The target is a DUF192 domain-containing protein from Pseudomonadota.

Target sequence: MRKLFLPCLPLLLLAHVARAEPVALDLAVGMYRIRAEVAHTQASRMTGLMHRTEMAADSGMLFVFPQPQKYCMWMRNTLIPLSVAFVDDKGVIINIADMSPQSDDSHCAARAVRYALETNAGWFAARKLRAGARITGLDRAPAPD

Starting minibinder: DDDDENAMVVSMEYQGVTASLAVPSEDDVDEARARLMDQIVAELGLSDEERDDMGQGIMIHLPDENQ

Folding the sequences together gives this model.
């Protein structure tokens, strides 16, 4: 008798099957479009874009806060350079900050905001988008917890 | 009861834990963040490695002058 069989099944590509599908929205920022993954839960807001090694040029993350406040963000464990627009409850950009990778420096909204939109660094500047620009599509975001 | 003048309460939430700290001004936000992280680490019993992996975005509640 021969045929010592491998008792192990081939390892499944578990990296593919463990994926959770995030909520994403198509937003308009002035005349420009961006596809934003939505961070509307406490856990997803705290994770943000941590550990990401790349992001598509016209993709971002929309943080949805539970109430209008002056929020601060930082770049701990965040490997790609980002820009953030802080956005009030009317969809108006209040201020924009450029954030360096892996920096603990805080970047805060200048006034109370309901959202923050993170993009690849320079995304707003390249489009001449500044404070006062309007974001639409925010009403489709899930309610924050 | 609040007896503070110009003091502001900053807070941080992580994994269901909320920490709060009264600070004199917005200039103290980075120091407050570090203190709030330490409080949350202690409450959750996080290791040094888990502490270093804490979140990208801090939701610190700062007082706002708008009404």
């Amino acid at each position: 008798m021969r045929k010592l069989f491998l008792p192990c099944l081939p390892l499944l590509l578990l990296a593919h099957v463990a994926r959770a599908e995030p909520v994403a929205l198509d937003l308009a920022v002035g005349m420009y479009r961006i596809r934003a993954e939505v961070a509307h839960t406490q856990a997803s807001r705290m994770t943000g874009l941590m550990h990401r090694t790349e992001m598509a040029a016209d993709s971002g993350m929309l943080f949805v806060f539970p109430q209008p406040q002056k929020y601060c963000m930082w770049m701990r464990n965040t490997l790609i350079p980002l820009s953030v627009a802080f956005v009030d409850d009317k969809g108006v950009i209040i201020n924009i900050a450029d954030m360096s990778p892996q920096s603990d420096d805080s970047h805060c909204a200048a006034r109370a905001v309901r959202y923050a939109l993170e993009t690849n660094a320079g995304w707003f500047a390249a489009r001449k988008l500044r404070a006062g620009a309007r974001i639409t599509g925010l009403d489709r975001a899930p309610a924050p917890d | 009861d609040d007896d503070d003048e110009n003091a502001m309460v900053v807070s941080m939430e992580y994994q269901g834990v909320t920490a709060s700290l009264a600070v004199p001004s917005e200039d103290d936000v980075d120091e407050a963040r570090a203190r709030l992280m330490d409080q949350i680490v202690a409450e959750l019993g996080l290791s040094d490695e888990e502490r270093d992996d804490m979140g990208q975005g801090i939701m610190i509640h700062l007082p706002d002058e708008n009404q």

All structures and binding effects described here are predicted by computer, not measured in a laboratory.

What does D52N/M54F do to the binder's predicted affinity for the target? Nothing meaningful, so the starting design remains the current lead. In the binder's second helix, Asn52 gives up Asp52's salt bridge to target Arg76 but keeps the backbone hydrogen bond to Asn77. In the following loop, Phe54 packs against target Met46, where Met54 made only glancing contacts elsewhere. The loss and gain may cancel.

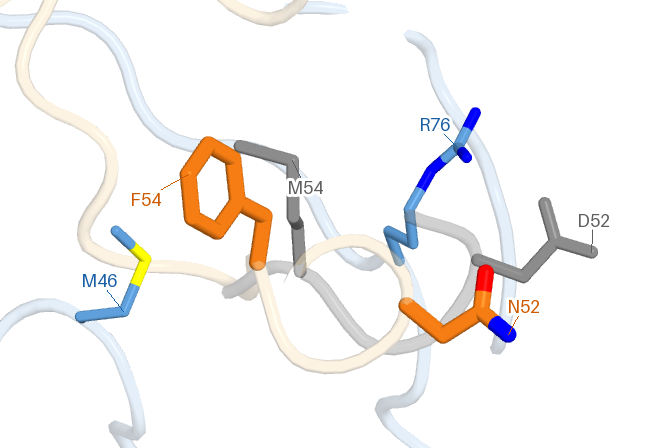
D52N/M54F near target Met46 and Arg76, with old side chains in gray, new ones in orange and target residues in blue. In every panel, a dashed line is a polar contact in that particular model; a bond that most other predictions lack is treated as absent in the text.

True or false: I60M/P63L strengthens predicted binding. True, and this candidate becomes the current lead. In the binder's third strand, Ile60 only brushed the target, whereas Met60 packs against target Cys72 and pairs with it backbone to backbone. Leu63 grazes target Gln69, where proline had no lasting contact. An unbranched side chain at 60 may let the strand lie closer, though either swap could be responsible.

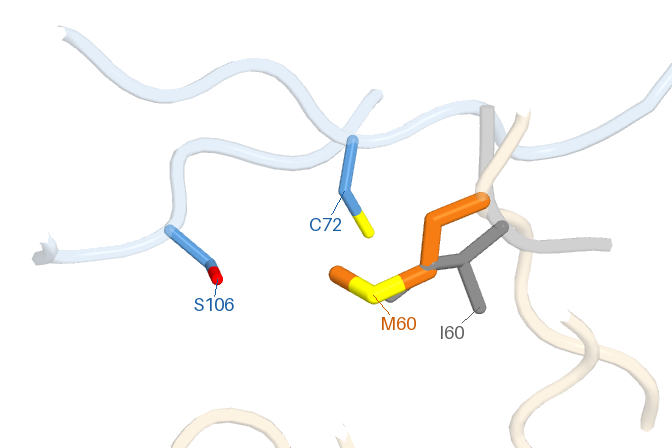
I60M with target Cys72 and Ser106.

Is the V29F/H61Q candidate predicted to bind better than the current lead, worse, or the same? Much worse. Binder Val29, in the first helix, lay at the edge of target Ser106, while His61, in the third strand, rested against target Gln69 and Tyr71. The candidate has no reliable modelled placement, so the cause is uncertain: phenylalanine may crowd the helix, or glutamine may be a poor substitute for a flat ring.

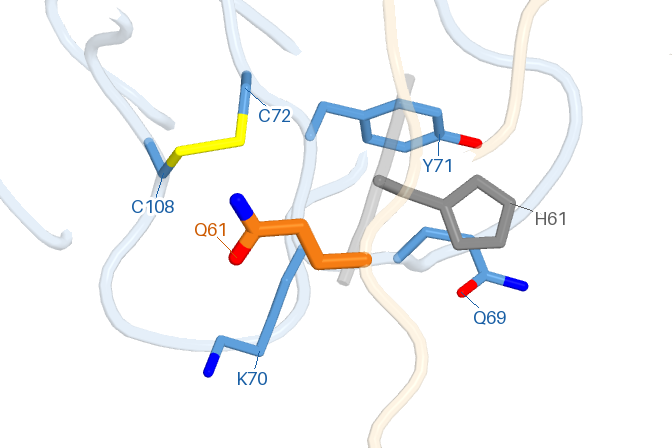
H61Q with target Gln69, Lys70, Tyr71, Cys72 and Cys108.

What is your verdict on D53S: a help, a hindrance, or neither for predicted binding? Neither, really, and the lead stays. Asp53, in the binder's second helix, only skimmed target Met50 and Asn77, and serine makes no consistent contact. The acidic side chain appears dispensable here.

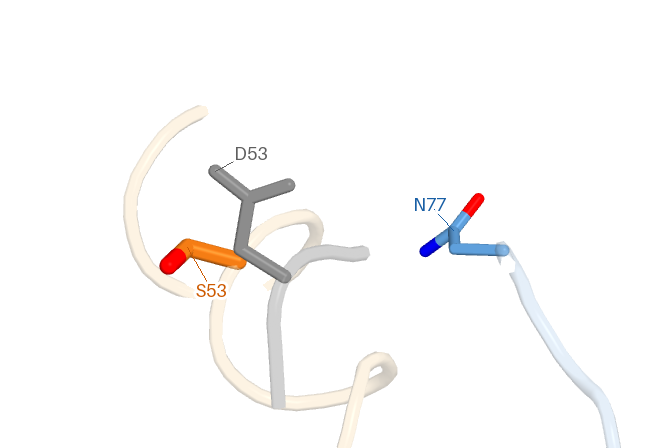
D53S beside target Asn77.

How does D53E/Q56H affect computed affinity? It holds steady, and neither swap is kept. Binder Glu53 merely grazes target Met46. In the binder's loop, Gln56 packed against target Met50 and hydrogen-bonded to Glu118 and the Leu49 backbone. His56 loses the Leu49 bond, keeps Met50 and Glu118, and adds contacts including Phe63, Trp74 and Thr78. Both side chains can donate and accept hydrogen bonds, which may explain why either fits this partly polar site.

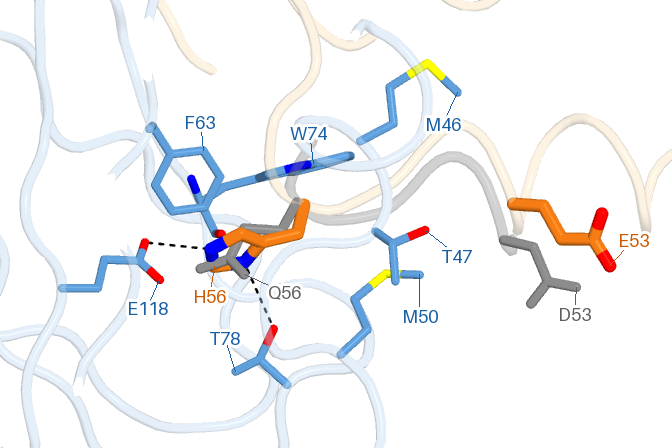
D53E/Q56H among target Met46, Met50, Phe63, Trp74, Thr78 and Glu118.

True or false: D64L improves modelled binding. False; it gets weaker, and the swap is dropped. Asp64, in the binder's third strand, had a marginal contact with target Lys70, and leucine has no stable contact at all. Aspartate's short, polar side chain may suit this spot, but so faint a contact explains little.

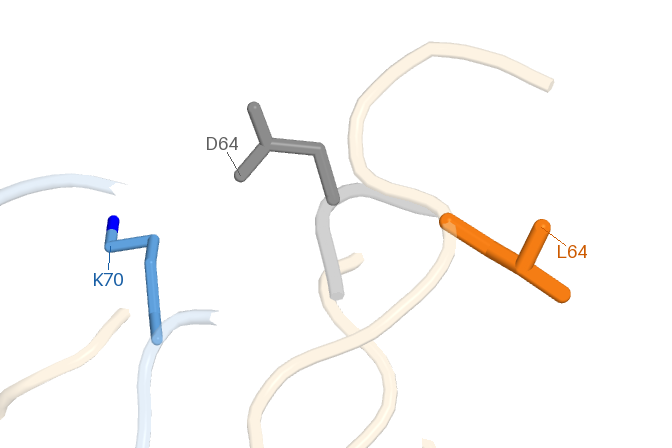
D64L beside target Lys70.

Can you tell whether M54E/L62Q is better, worse, or the same for predicted binding? Worse, with no dependable placement on the target. Binder Met54 only brushed target Met46, but Leu62, in the third strand, paired with the target's Lys70 backbone and packed against Lys70, Cys72 and Cys108. Both swaps replace nonpolar side chains with polar ones. Losing leucine's packing is a plausible cause, though it is not tested separately.

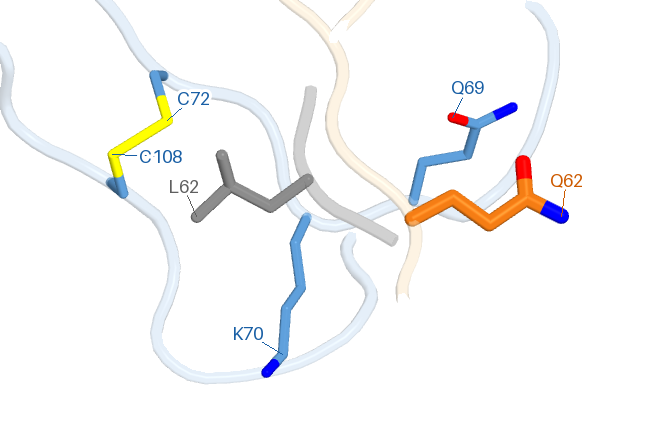
L62Q with target Gln69, Lys70, Cys72 and Cys108.

Is D52L/M60I expected to help binding, hinder it, or do neither? It hinders, so the lead is unchanged. Binder Leu52 retains the backbone bond to target Asn77 but cannot form the salt bridge to Arg76. Restoring Ile60 removes the packing and backbone pairing with target Cys72. Since the salt bridge also vanished in D52N/M54F without net cost, position 60 is the likelier cause, although both swaps could contribute.

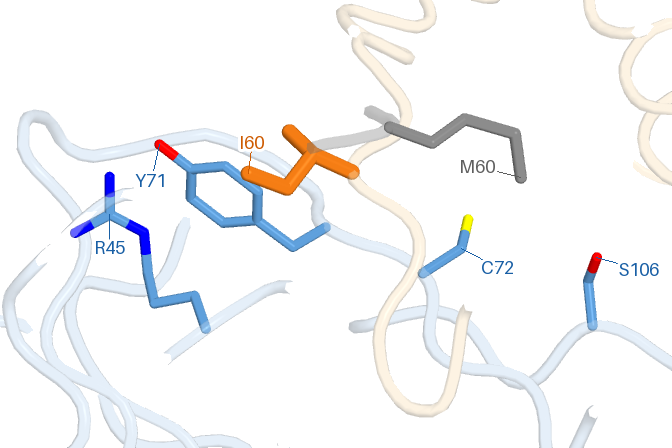
M60I with target Arg45, Tyr71, Cys72 and Ser106.

What does Y14P/D53G do to predicted affinity? It lowers it sharply, leaving no trustworthy model of the complex. Tyr14, in the binder's first strand, packed against target Met46, while Asp53 was peripheral. Proline removes the ring and a backbone hydrogen-bond donor, and glycine tends to loosen helices, so the damage may involve the binder's fold as well as its contacts.

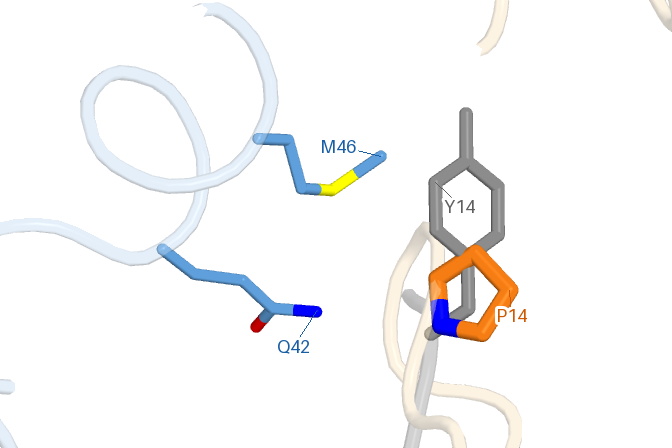
Y14P with target Gln42 and Met46.

True or false: I58G strengthens computed binding. True, and it becomes the current lead. Ile58, in the binder's loop, packed against target Trp74; Gly58 instead pairs with the Cys72 backbone. Binder Met59 now packs against target Trp74 and Met46, and Gln56 gains a backbone pairing with Trp74, although Gly57 loses its bond to Met46. Removing the side chain seems to let the loop settle into a better fit.

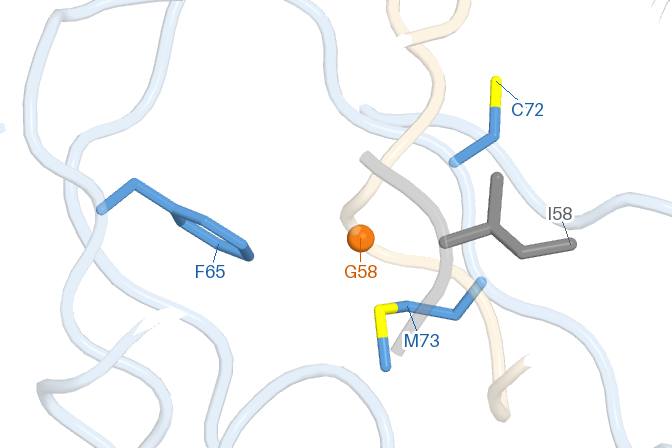
I58G with target Phe65, Cys72 and Met73, the old binder overlaid on the new pose.

Is R33Y/G55L predicted to bind better than the current lead, worse, or the same? Far worse, and its position on the target is uncertain. Arg33, in the binder's first helix, packed against target Trp74 and hydrogen-bonded to Ser106 and the Asp104 backbone. Binder Gly55 made a backbone bond to Trp74. A rigid tyrosine may fail to reproduce arginine's reach, or leucine may overcrowd the loop.

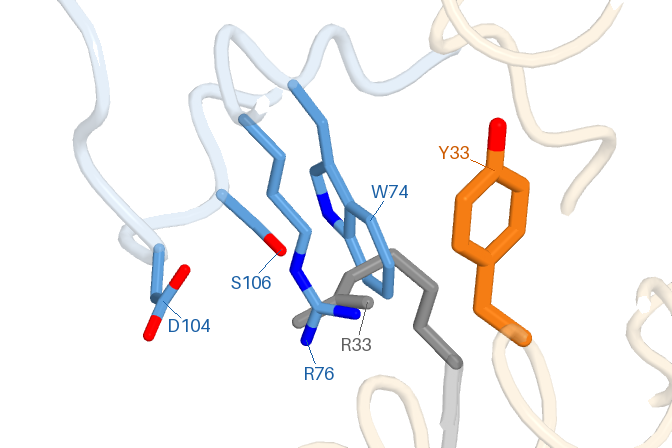
R33Y with target Trp74, Arg76, Asp104 and Ser106.

Could you give your verdict on D53N/M54F: a help, a hindrance, or neither for predicted binding? A help, and both swaps carry forward. Binder Asn53 stays peripheral. Phe54 replaces methionine's light contacts with packing against target Met46 and a backbone bond to Trp74, while binder Gly55 gains backbone pairing with target Arg76. A ring against methionine is favorable chemistry, yet D52N/M54F brought no gain, so any benefit may depend on the partner swap or the remodelled loop.

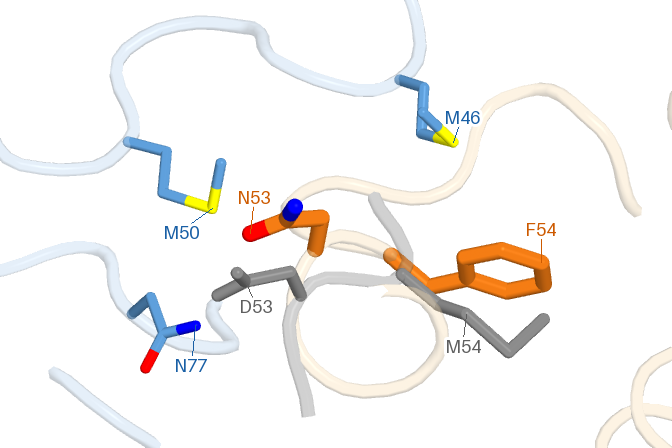
D53N/M54F with target Met46, Met50 and Asn77.

What does D64E do to modelled affinity? It lowers it greatly, and the swap is discarded. Binder Glu64 grazes target Lys70 just as aspartate did. Farther away, binder Asp52 loses a hydrogen bond to target Asn77 and Phe54 its backbone bond to Trp74, while Gly57 gains one to Arg45. The local contacts do not explain so large a drop, but keeping the negative charge is evidently not enough.

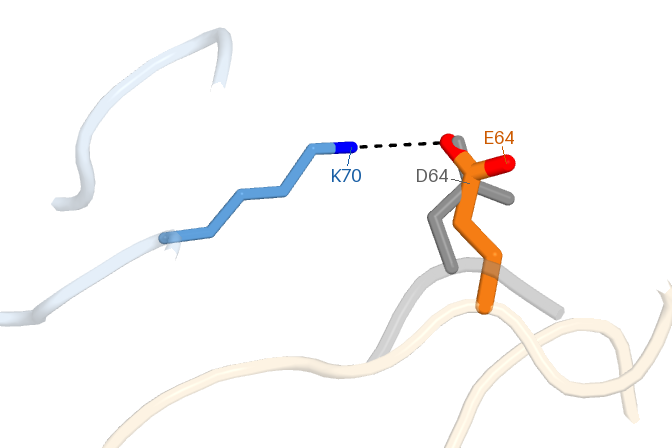
D64E beside target Lys70.

True or false: Y14H/G58A improves predicted binding. False; it becomes much weaker. Binder His14 keeps tyrosine's contact with target Met46 but loses Gln42. Ala58 lacks glycine's backbone pairing with target Cys72, and the Asp52 and Phe54 bonds lost with D64E disappear here too. Even a methyl group may be too much at 58, which fits the gain from I58G, though His14 may share the blame.

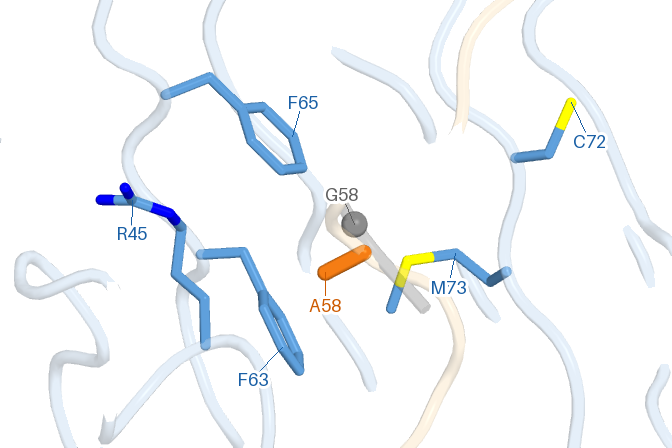
G58A among target Arg45, Phe63, Phe65, Cys72 and Met73.

Is the G55A/H61Y candidate expected to bind better, worse, or the same? About the same, so the lead stands. Binder Ala55 preserves glycine's backbone bonds to target Met46, Trp74 and Arg76 and adds packing against Thr47 and Met50. Tyr61 lies against target Gln69 and Tyr71 as histidine did. There appears to be room for a methyl group at 55 and for either ring at 61.

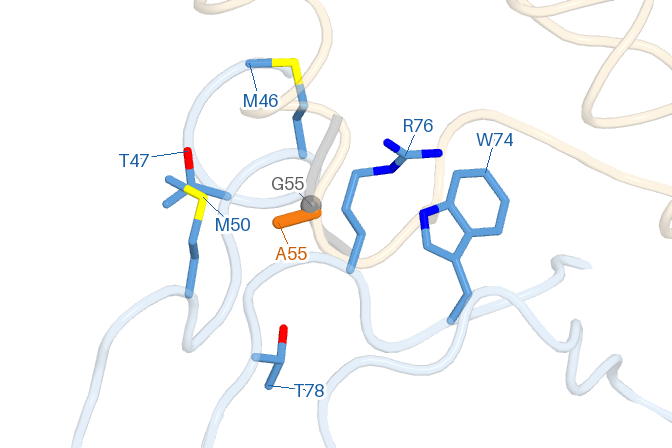
G55A among target Met46, Thr47, Met50, Trp74, Arg76 and Thr78.

For computed binding, is Y14F/G57H a help, a hindrance, or neither? A major hindrance. Binder Phe14 retains target Met46 but loses Gln42. Unlike the lightly touching Gly57, His57 packs against target Gly48 and Phe63 and hydrogen-bonds to Thr78 and Glu118. However, binder Arg51, Asp52 and Phe54 lose bonds to target Arg76, Asn77 and Trp74, respectively. Histidine may displace the loop by intruding on Gln56's site, though tyrosine's missing hydroxyl could also matter.

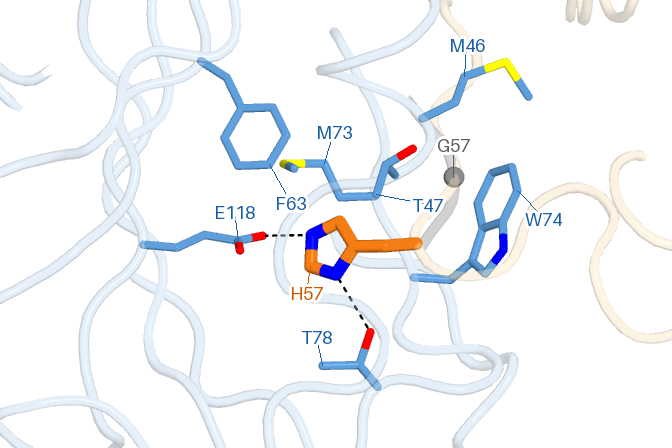
G57H among target Met46, Phe63, Trp74, Thr78 and Glu118, the old binder overlaid on the new pose.

What does R33K/L63M do to predicted affinity? It raises it, and this candidate takes the lead. Binder Lys33 keeps arginine's packing against target Trp74 and its hydrogen bonds to Ser106 and the Asp104 backbone, but no longer sits close to the positively charged Arg76. Binder Met63 has no persistent contact, where leucine grazed target Gln69. Reduced repulsion is a reasonable explanation, although the swaps are not tested apart.

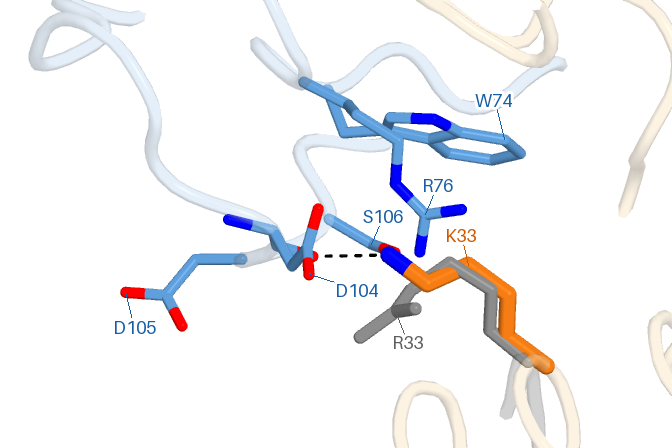
R33K with target Trp74, Arg76, Asp104, Asp105 and Ser106.

That candidate is the best overall, with a confidently modelled interface and far better predicted binding than the start. It carries R33K/D53N/M54F/I58G/I60M/P63M.

Final design: DDDDENAMVVSMEYQGVTASLAVPSEDDVDEAKARLMDQIVAELGLSDEERDNFGQGGMMHLMDENQ

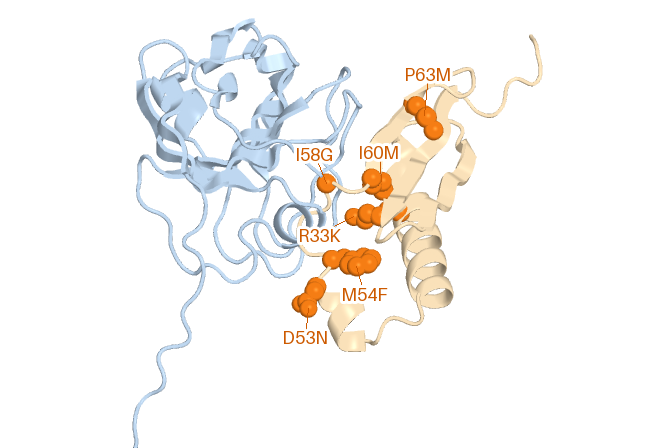
The final complex, with the target in pale blue, the binder in pale orange and side chains that differ from the start as orange spheres.

The predictions favor a binder whose loop and third strand lie along the target's backbone from Lys70 to Arg76. On the binder, that means glycine at 58, the only individually tested swap to bring a gain, with glycine at 57 and glycine or alanine at 55. Position 56 suits glutamine or histidine, bonding to target Glu118. Nonpolar Met59, Met60 and Leu62 cover target Trp74, Cys72 and Cys108, and a ring at 61 meets Tyr71. Around target Met46, the favored binder residues are Tyr14, which also reaches Gln42, and Phe54. In the first helix, Asp30 and a flexible Lys33 hydrogen-bond to target Ser106.

The predictions argue against replacing binder Asp64 with leucine or glutamate, although the reason is unclear. With less certainty, because these swaps come in pairs, they also discourage bulk at 55 and 57, alanine at 58, polar residues at 54 and 62, tyrosine at 33 and any replacement tried for Tyr14. Binder position 53 is comparatively forgiving. Extra contacts alone do not promise better predicted binding, especially when they come at the cost of the loop's backbone bonds.